Side-chain requirements of a minibinder for a ribosomal subunit interface protein

A binder lying across an exposed β-sheet must cover hydrophobic side chains while finding partners for the charged groups among them. Here the sheet belongs to a ribosomal subunit interface protein from the Parcubacteria group, possibly one domain of it, and the binder is a 68-residue, two-helix miniprotein. All structures and binding effects described here are computed, not measured.

Target sequence: MKVNFTFKNLLPSERDFVQKYFSVDSKLGKIQSIVNRLNPDVTLEMHAEKFARKKAYKVSLLLQKPLNLFVFEDDHTLQEAIDLAKDKLLERLKKLWDKQKYNIGGRRQEVIRSV

Starting binder: SAKRALVTRKAMARFERLDAGMERRFEEEAAREGPAGATRRARRRRKRRRMDLIEEIMPREIERLQAQ

Predicted starting complex, target first:
């Protein structure tokens, strides 16, 4: 899984923090594991934006076809916005993965009944 | 690829417009509710509604942009 970063209104130090913090977290490893099983050629688009008047950061995570997932979170701190967005994306990916495992189990049960 | 980058740029522009519009509508709703609309619980509820609506709309928008 490739990660692409885009930024709006972030200071250079904030951009550096995002790139380092986003990449070393164990949550990204879990996300990458599920994405690679579903579609290994996917790019994760990470966007971070600062809203100075509100002292807030917004983080969005986008996976295009075939996953077509979009999540976003905002928080007064950049770290928390990242953490919350990662948590939400991971939750959505786990649901997709569980659907595939359930469908395989259903086919297996059907075969057992026929015998 | 160039198409992936274009779809992402268009999707992010759409997201910005949706989010700004919904934030404005929800700020107006909060003002009409008076003090009850200013509580932490009320703010959290509106924020969750905004996020849920946007996250429901955006996958369809992305799919439509990909089909172009």

The first binder helix contributes the contacts from R4 to E27, and the second those from K47 to Q66. Mutations always refer to the binder, and target residues are marked as such. Each trial modifies the working design, initially the starting binder, and is compared with it.

Trial 1 makes R50Q/I54V/E55Y/M58F in the second helix. R50 pairs with target D74, while I54 and M58 rest on target F72 and F70. E55 lies against target F70, V71 and F72, hydrogen-bonds to that F72's backbone, and forms salt bridges with target K88 and R92. Predicted affinity falls sharply. No reliable pose emerges, plausibly because tyrosine cannot replace those salt bridges, although any of the four mutations may contribute.

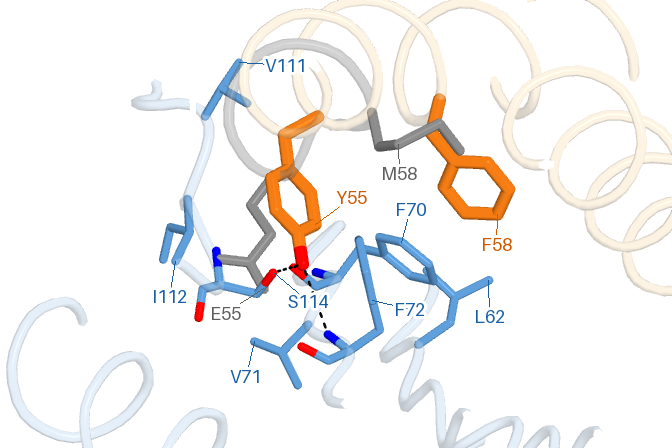
E55Y and M58F near target F70, V71 and F72, with old side chains gray, new ones orange and target residues blue. Only one of the repeated predictions is pictured each time, with dashes for its possible hydrogen bonds; a bond that most other predictions lack is treated as absent in the text.

Trial 2 introduces R4E/V7I/R14I/I62L. R4 makes a backbone hydrogen bond to target Q64, which V7 also touches; R14 has no steady partner, and I62 meets target L62. Predicted affinity rises, and this becomes the working design. The target Q64 contacts persist, binder L62 additionally reaches target N68, and binder Q66 gains a hydrogen bond to that asparagine. Leucine's shape may suit this edge of the sheet, but its contribution is not isolated.

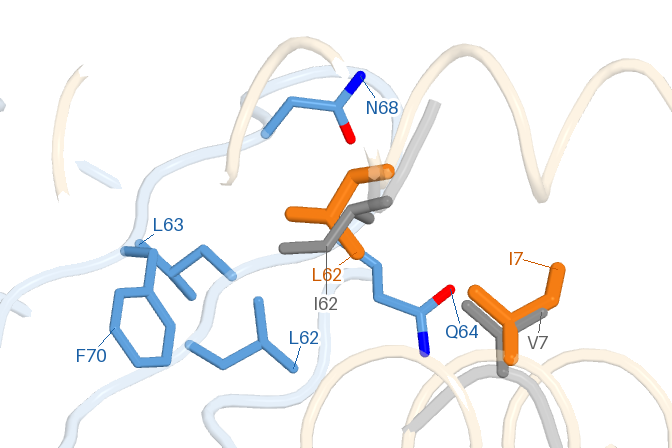
I62L and V7I beside target L62, Q64 and N68.

Trial 3 tests E4D/F15L/E16D/L62F. E4 bonds to target Q64, F15 packs against target K58, F70 and F72, E16 sits near target E49, and binder L62 touches target L62 and N68. The result is a fall in predicted affinity. D4 loses its bond and approaches the like-charged target E45, while D16 pairs with target K58 and F62 trades target N68 for F70. L15 keeps the same neighbours but probably covers them less fully.

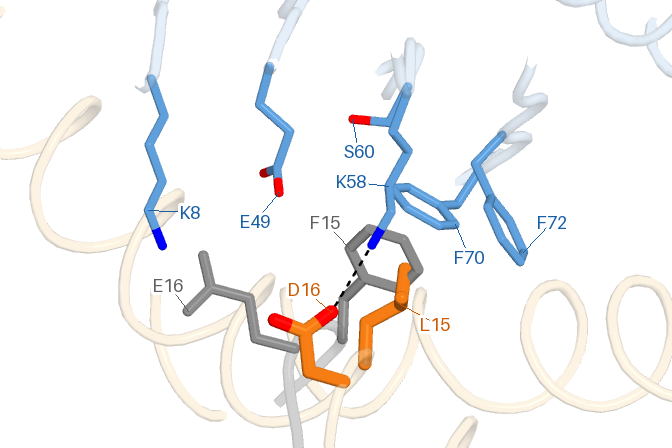
F15L and E16D near target K58, F70 and F72.

Trial 4 applies E4D/K47E/E55F/E63R. Besides the E4 and E55 contacts, it involves the K47 salt bridge to target D74 and E63, which grazes target N68. Predicted affinity drops steeply, leaving no dependable pose. Phenylalanine cannot pair with the target's basic residues, and E47 would probably repel target D74.

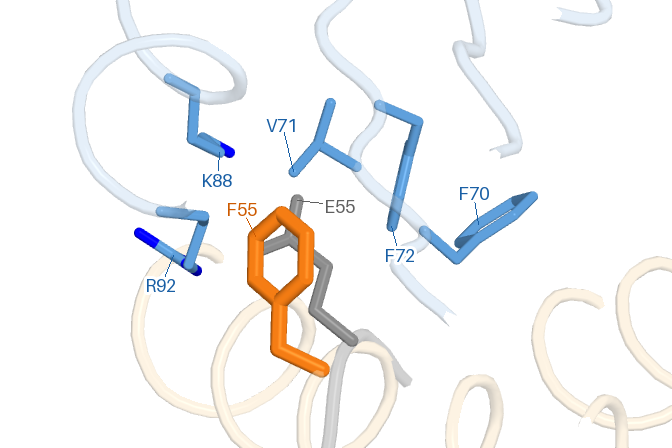
E55F, overlaid on the earlier pose, near target F72, K88 and R92.

In trial 5, D19Y/E23S/Q66D replaces the salt-bridge partners of target K58 and K54, respectively, and a glutamine touching target K65 and N68. A large fall in predicted affinity follows. Y19 packs against target F51, K58 and F72 and bonds to target D74, but S23 has no steady contact and D66 lacks the hydrogen bond. The added packing apparently does not repay the lost polar interactions.

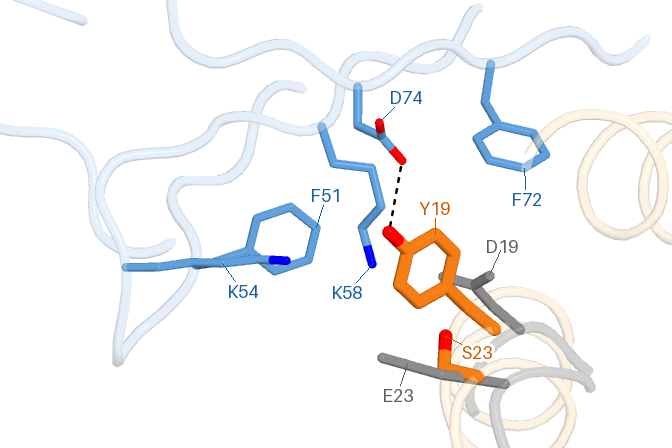
D19Y and E23S near target F51, K54, K58 and D74.

Trial 6, E4H/E23K/L62F, alters the residues contacting target Q64, K54 and the L62/N68 pair. Predicted affinity falls substantially. H4 bonds to target Q64 and touches target T43, but K23 only brushes target F51, and F62 again leaves target N68. Replacing the acidic partner of a lysine with another lysine is a likely cost.

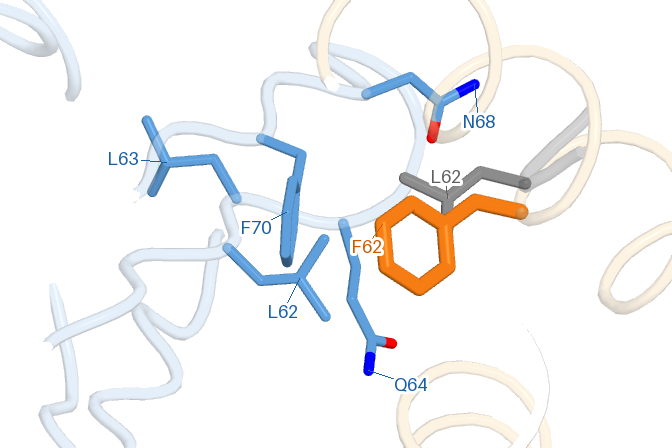
L62F beside target L62, N68 and F70.

Trial 7 combines E4F/D19Q/E23D/E55R, changing the partners of target Q64, K58, K54 and the K88/R92 pair. The fall in predicted affinity is severe, and no pose is trustworthy. Arginine at position 55 would face two positive charges, a probable source of repulsion.

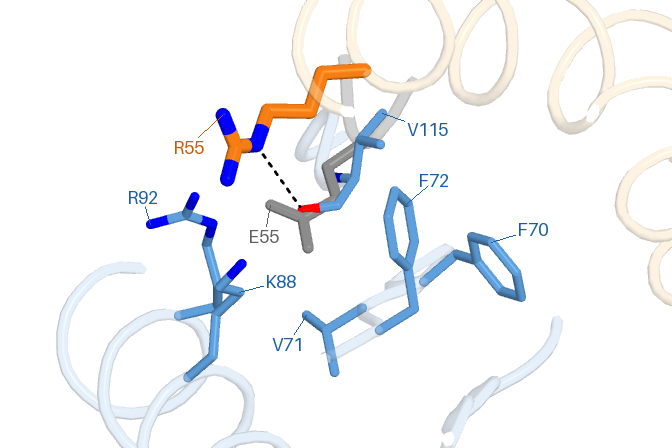
E55R near target F72, K88 and R92.

Trial 8 makes E4D/M58F/E63D, where the original residues meet target Q64, F70 and, marginally, N68. Predicted affinity is far lower. The pose is unresolved even with E55 intact, so contacts offer no explanation. As in trial 1, a rigid ring may fit position 58 less well than flexible methionine.

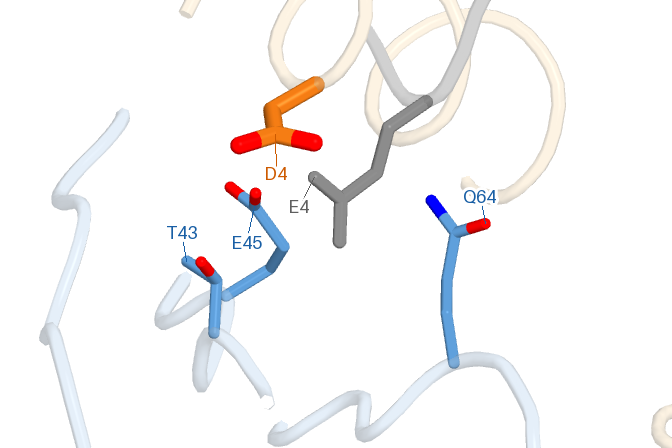
E4D, overlaid on the earlier pose, near target T43, E45 and Q64.

Trial 9 introduces E4I/A11R/E55L. E4 bonds to target Q64, A11 has no steady contact, and E55 bridges the target's strand and helix. Predicted affinity falls heavily, without a credible pose. Leucine approximates glutamate in size, but presumably leaves target K88 and R92 without a countercharge.

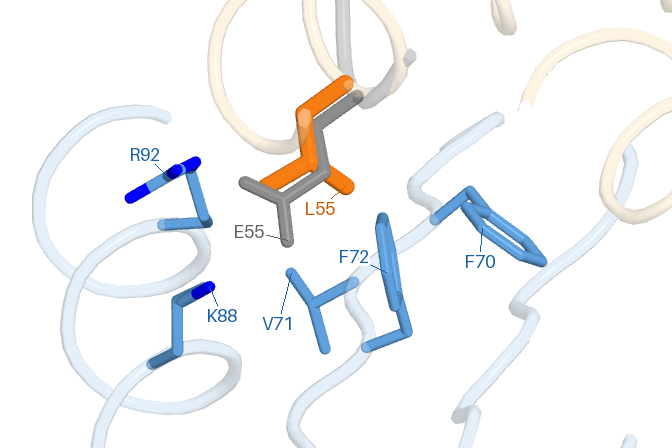
E55L, overlaid on the earlier pose, near target F72, K88 and R92.

Trial 10 applies D19S/P59A/E63R. D19 pairs with target K58, while P59 and E63 only skim target N68. Predicted affinity rises, and the working design takes all three mutations. S19 hydrogen-bonds to target K58, R63 packs against target N68, and binder M22 now reaches target F72, although binder R50 loses its salt bridge. Removing proline may regularise the second helix, and serine may let the first settle closer; neither effect is tested alone.

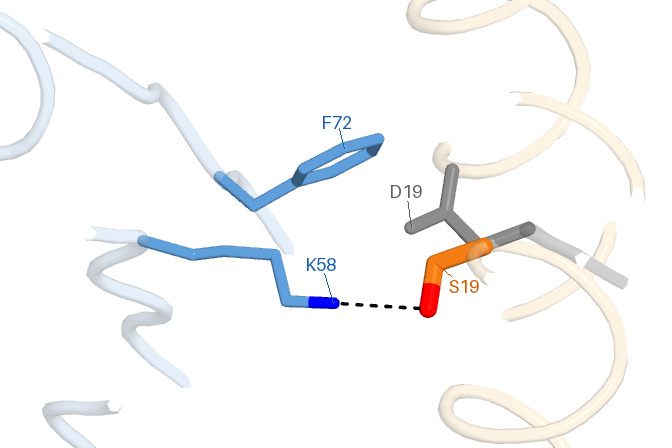
D19S beside target K58 and F72.

Trial 11 tests K47F/M51I/E55V. K47 pairs with target D74, M51 lies on target F72 and E73, and E55 holds the adjoining polar network. Predicted affinity falls a long way. No convincing pose remains, probably because the salt bridges are removed and β-branched residues suit a helix poorly.

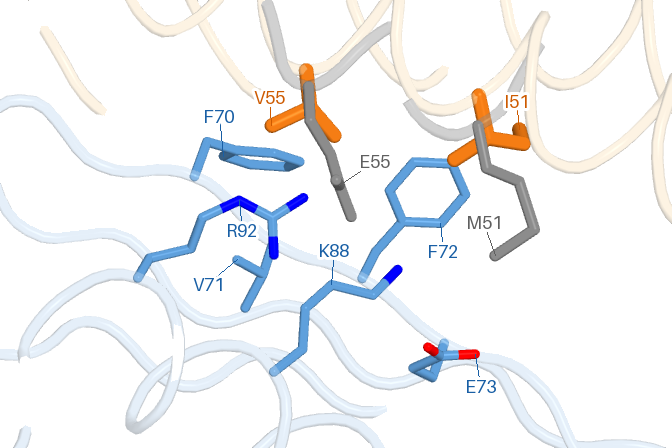
E55V and M51I, overlaid on the earlier pose, near target F72, E73, K88 and R92.

Trial 12, F15L/M22V/E55W/A59T, changes three residues that contact target F72 and an alanine at the fringe of target N68. There is a steep fall in predicted affinity. The pose is again uncertain, consistent with reduced hydrophobic coverage and a bulky, uncharged residue at position 55.

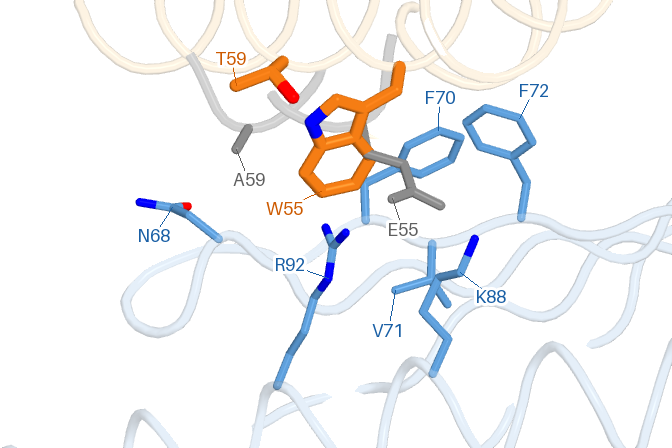
E55W and A59T near target N68, F72, K88 and R92.

Trial 13 makes M12T/E16A/E55D/R63P. M12 rests on target H47, E16 now pairs with target K8, E55 engages target F72, K88 and R92, and R63 touches target N68. Predicted affinity falls markedly. In a shifted pose, D55 retains the target K88 salt bridge but loses target R92 and the strand, suggesting that length matters alongside charge. A16 loses its salt bridge, and P63 has no steady contact and may distort the helix.

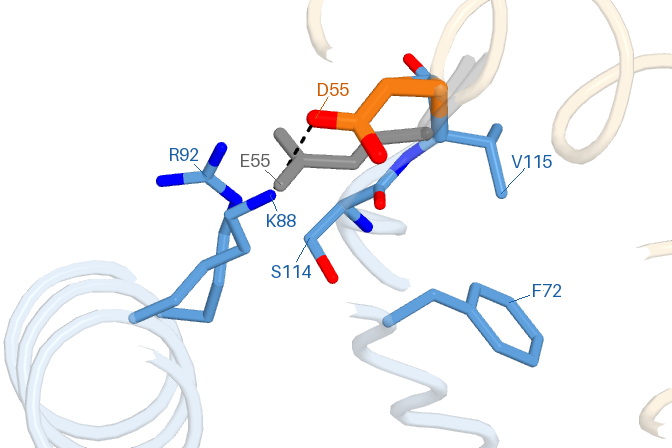
E55D near target K88, R92 and V115, with the old binder overlaid on the new pose.

Trial 14 introduces E4S/F15M/D52S. E4 contacts target Q64, F15 covers target K58, F70 and F72, and D52 grazes target R92. Predicted affinity ends up much lower. S4 and S52 make little or no contact. M15 keeps its neighbours, but binder S19, M22 and E23 lose interactions, suggesting that the ring helps seat the first helix.

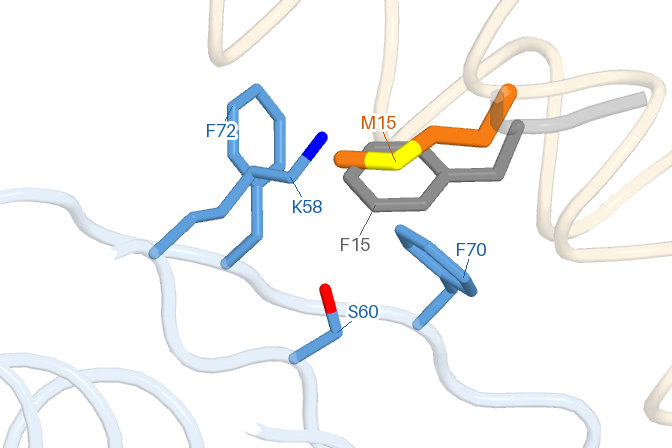
F15M against target K58, F70 and F72.

Trial 15 applies E4L/F15M/E23D to the same first two positions and to E23, which touches target F51 and pairs with target K54. Again, predicted affinity falls sharply. L4 preserves the target Q64 contacts, whereas D23 appears too short to reach a partner. The S19 and M22 contacts disappear again, implicating the shared F15M without isolating it.

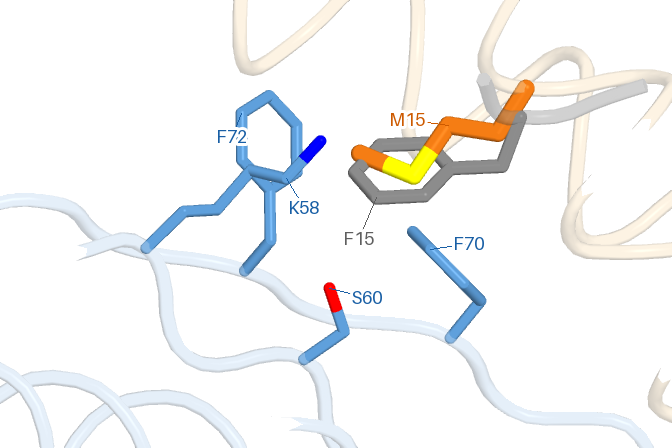
F15M near target K58, S60, F70 and F72.

Trial 16 tests E4R/A11E/F15E at residues that contact target Q64, brush target L62 and cover the target's aromatic pair, respectively. Predicted affinity plunges, and no pose is well defined. Burying two carboxylates against this largely hydrophobic patch is probably costly.

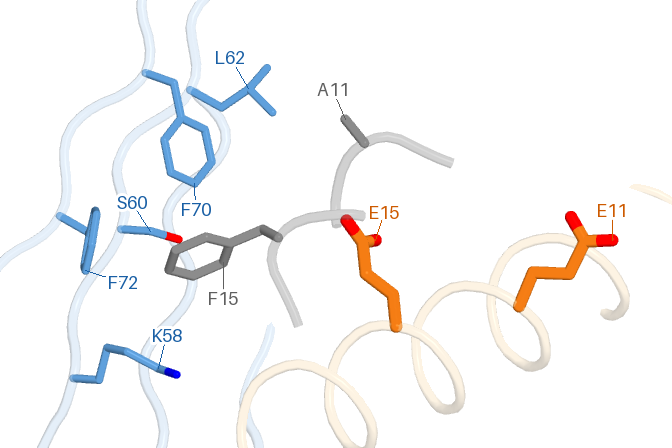
F15E and A11E, overlaid on the earlier pose, near target L62, F70 and F72.

In trial 17, I7S/A11V/M12L replaces residues lying against target Q64, near target L62 and on target H47. The predicted fall in affinity is large. V11 packs against target L62 and F70, and L12 keeps its partner, but binder residues 4, 7 and 8 lose interactions with target Q64. A smaller residue at 7 and a larger one at 11 may unseat this end of the helix.

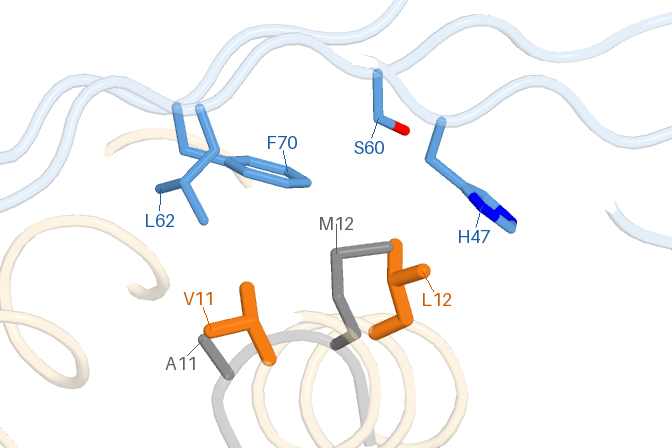
M12L and A11V near target H47, L62 and F70.

Trial 18 combines A11W/E23N/A59Y/Q66D. The alanines skim target L62 and N68, E23 pairs with target K54, and Q66 contacts target K65 and N68. Predicted affinity falls considerably. W11 contacts target E45, H47, S60, L62 and F70, but the pose shifts, binder E4 and I7 leave target Q64, and N23 has no steady partner. Tryptophan may displace the helix to make room for itself.

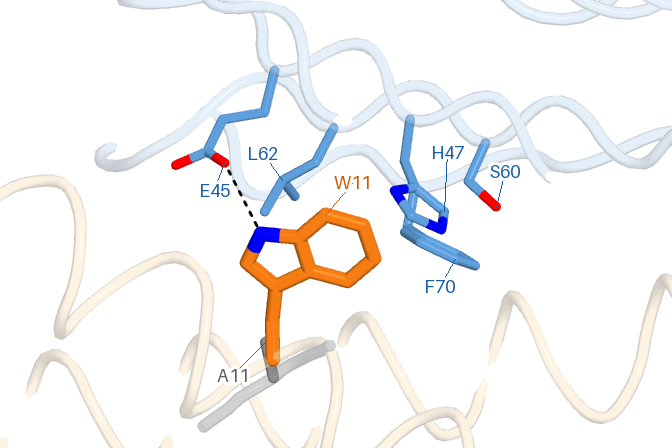
A11W among target E45, H47, S60, L62 and F70.

Trial 19 makes I7V/S19D/G37E/L62I. I7 touches target Q64, S19 bonds to target K58, G37 has no steady contact, and binder L62 meets target L62 and N68. Predicted affinity falls. V7 and I62 keep those partners and D19 restores a salt bridge, but binder M22 leaves target F72 and binder E23 separates from target K54. These indirect losses may outweigh the recovered ion pair.

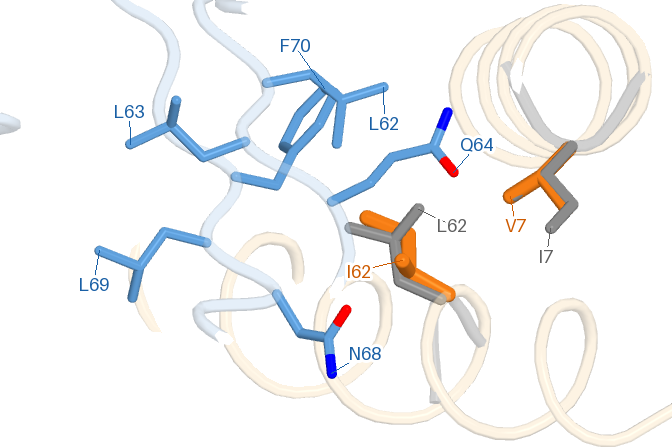
L62I and I7V near target L62, Q64, N68 and F70.

The best design overall is that of trial 10, carrying R4E/V7I/R14I/D19S/P59A/I62L/E63R. Its interface is confidently modelled, and its predicted affinity exceeds that of the starting binder.

Final binder: SAKEALITRKAMAIFERLSAGMERRFEEEAAREGPAGATRRARRRRKRRRMDLIEEIMARELRRLQAQ

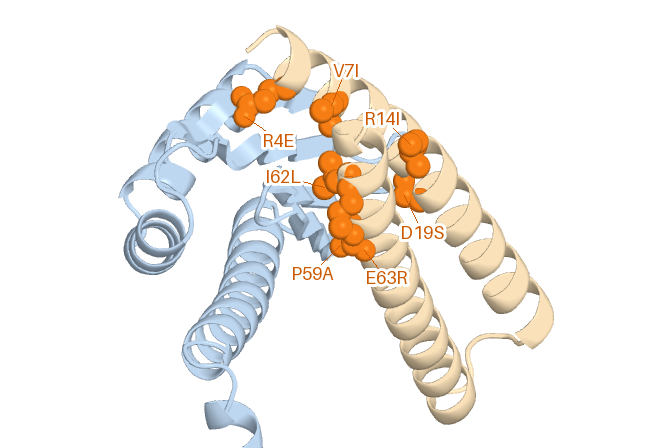
The final complex, with the target pale blue, the binder pale orange and side chains that differ from the start as orange spheres.

Although every trial changes several positions, the predictions consistently favor glutamate at binder position 55, where it reaches both the target F72 backbone and target K88 and R92. They also favor covering target F70 and F72 with binder F15, supported by M22, M51, I54 and M58. Around this core, the favored binder places E23 opposite target K54, K47 opposite target D74, and a small hydrogen-bonding residue at 19 beside target K58. Binder E4, I7 and T8 hold target Q64, while binder L62, R63 and Q66 meet target N68.

The predictions disfavor shortening, neutralising or reversing the acids at 23 and 55, replacing the ring at 15, enlarging A11, and placing phenylalanine at 58 or 62. Extra contacts appear to offer little when they come at the expense of these existing interactions.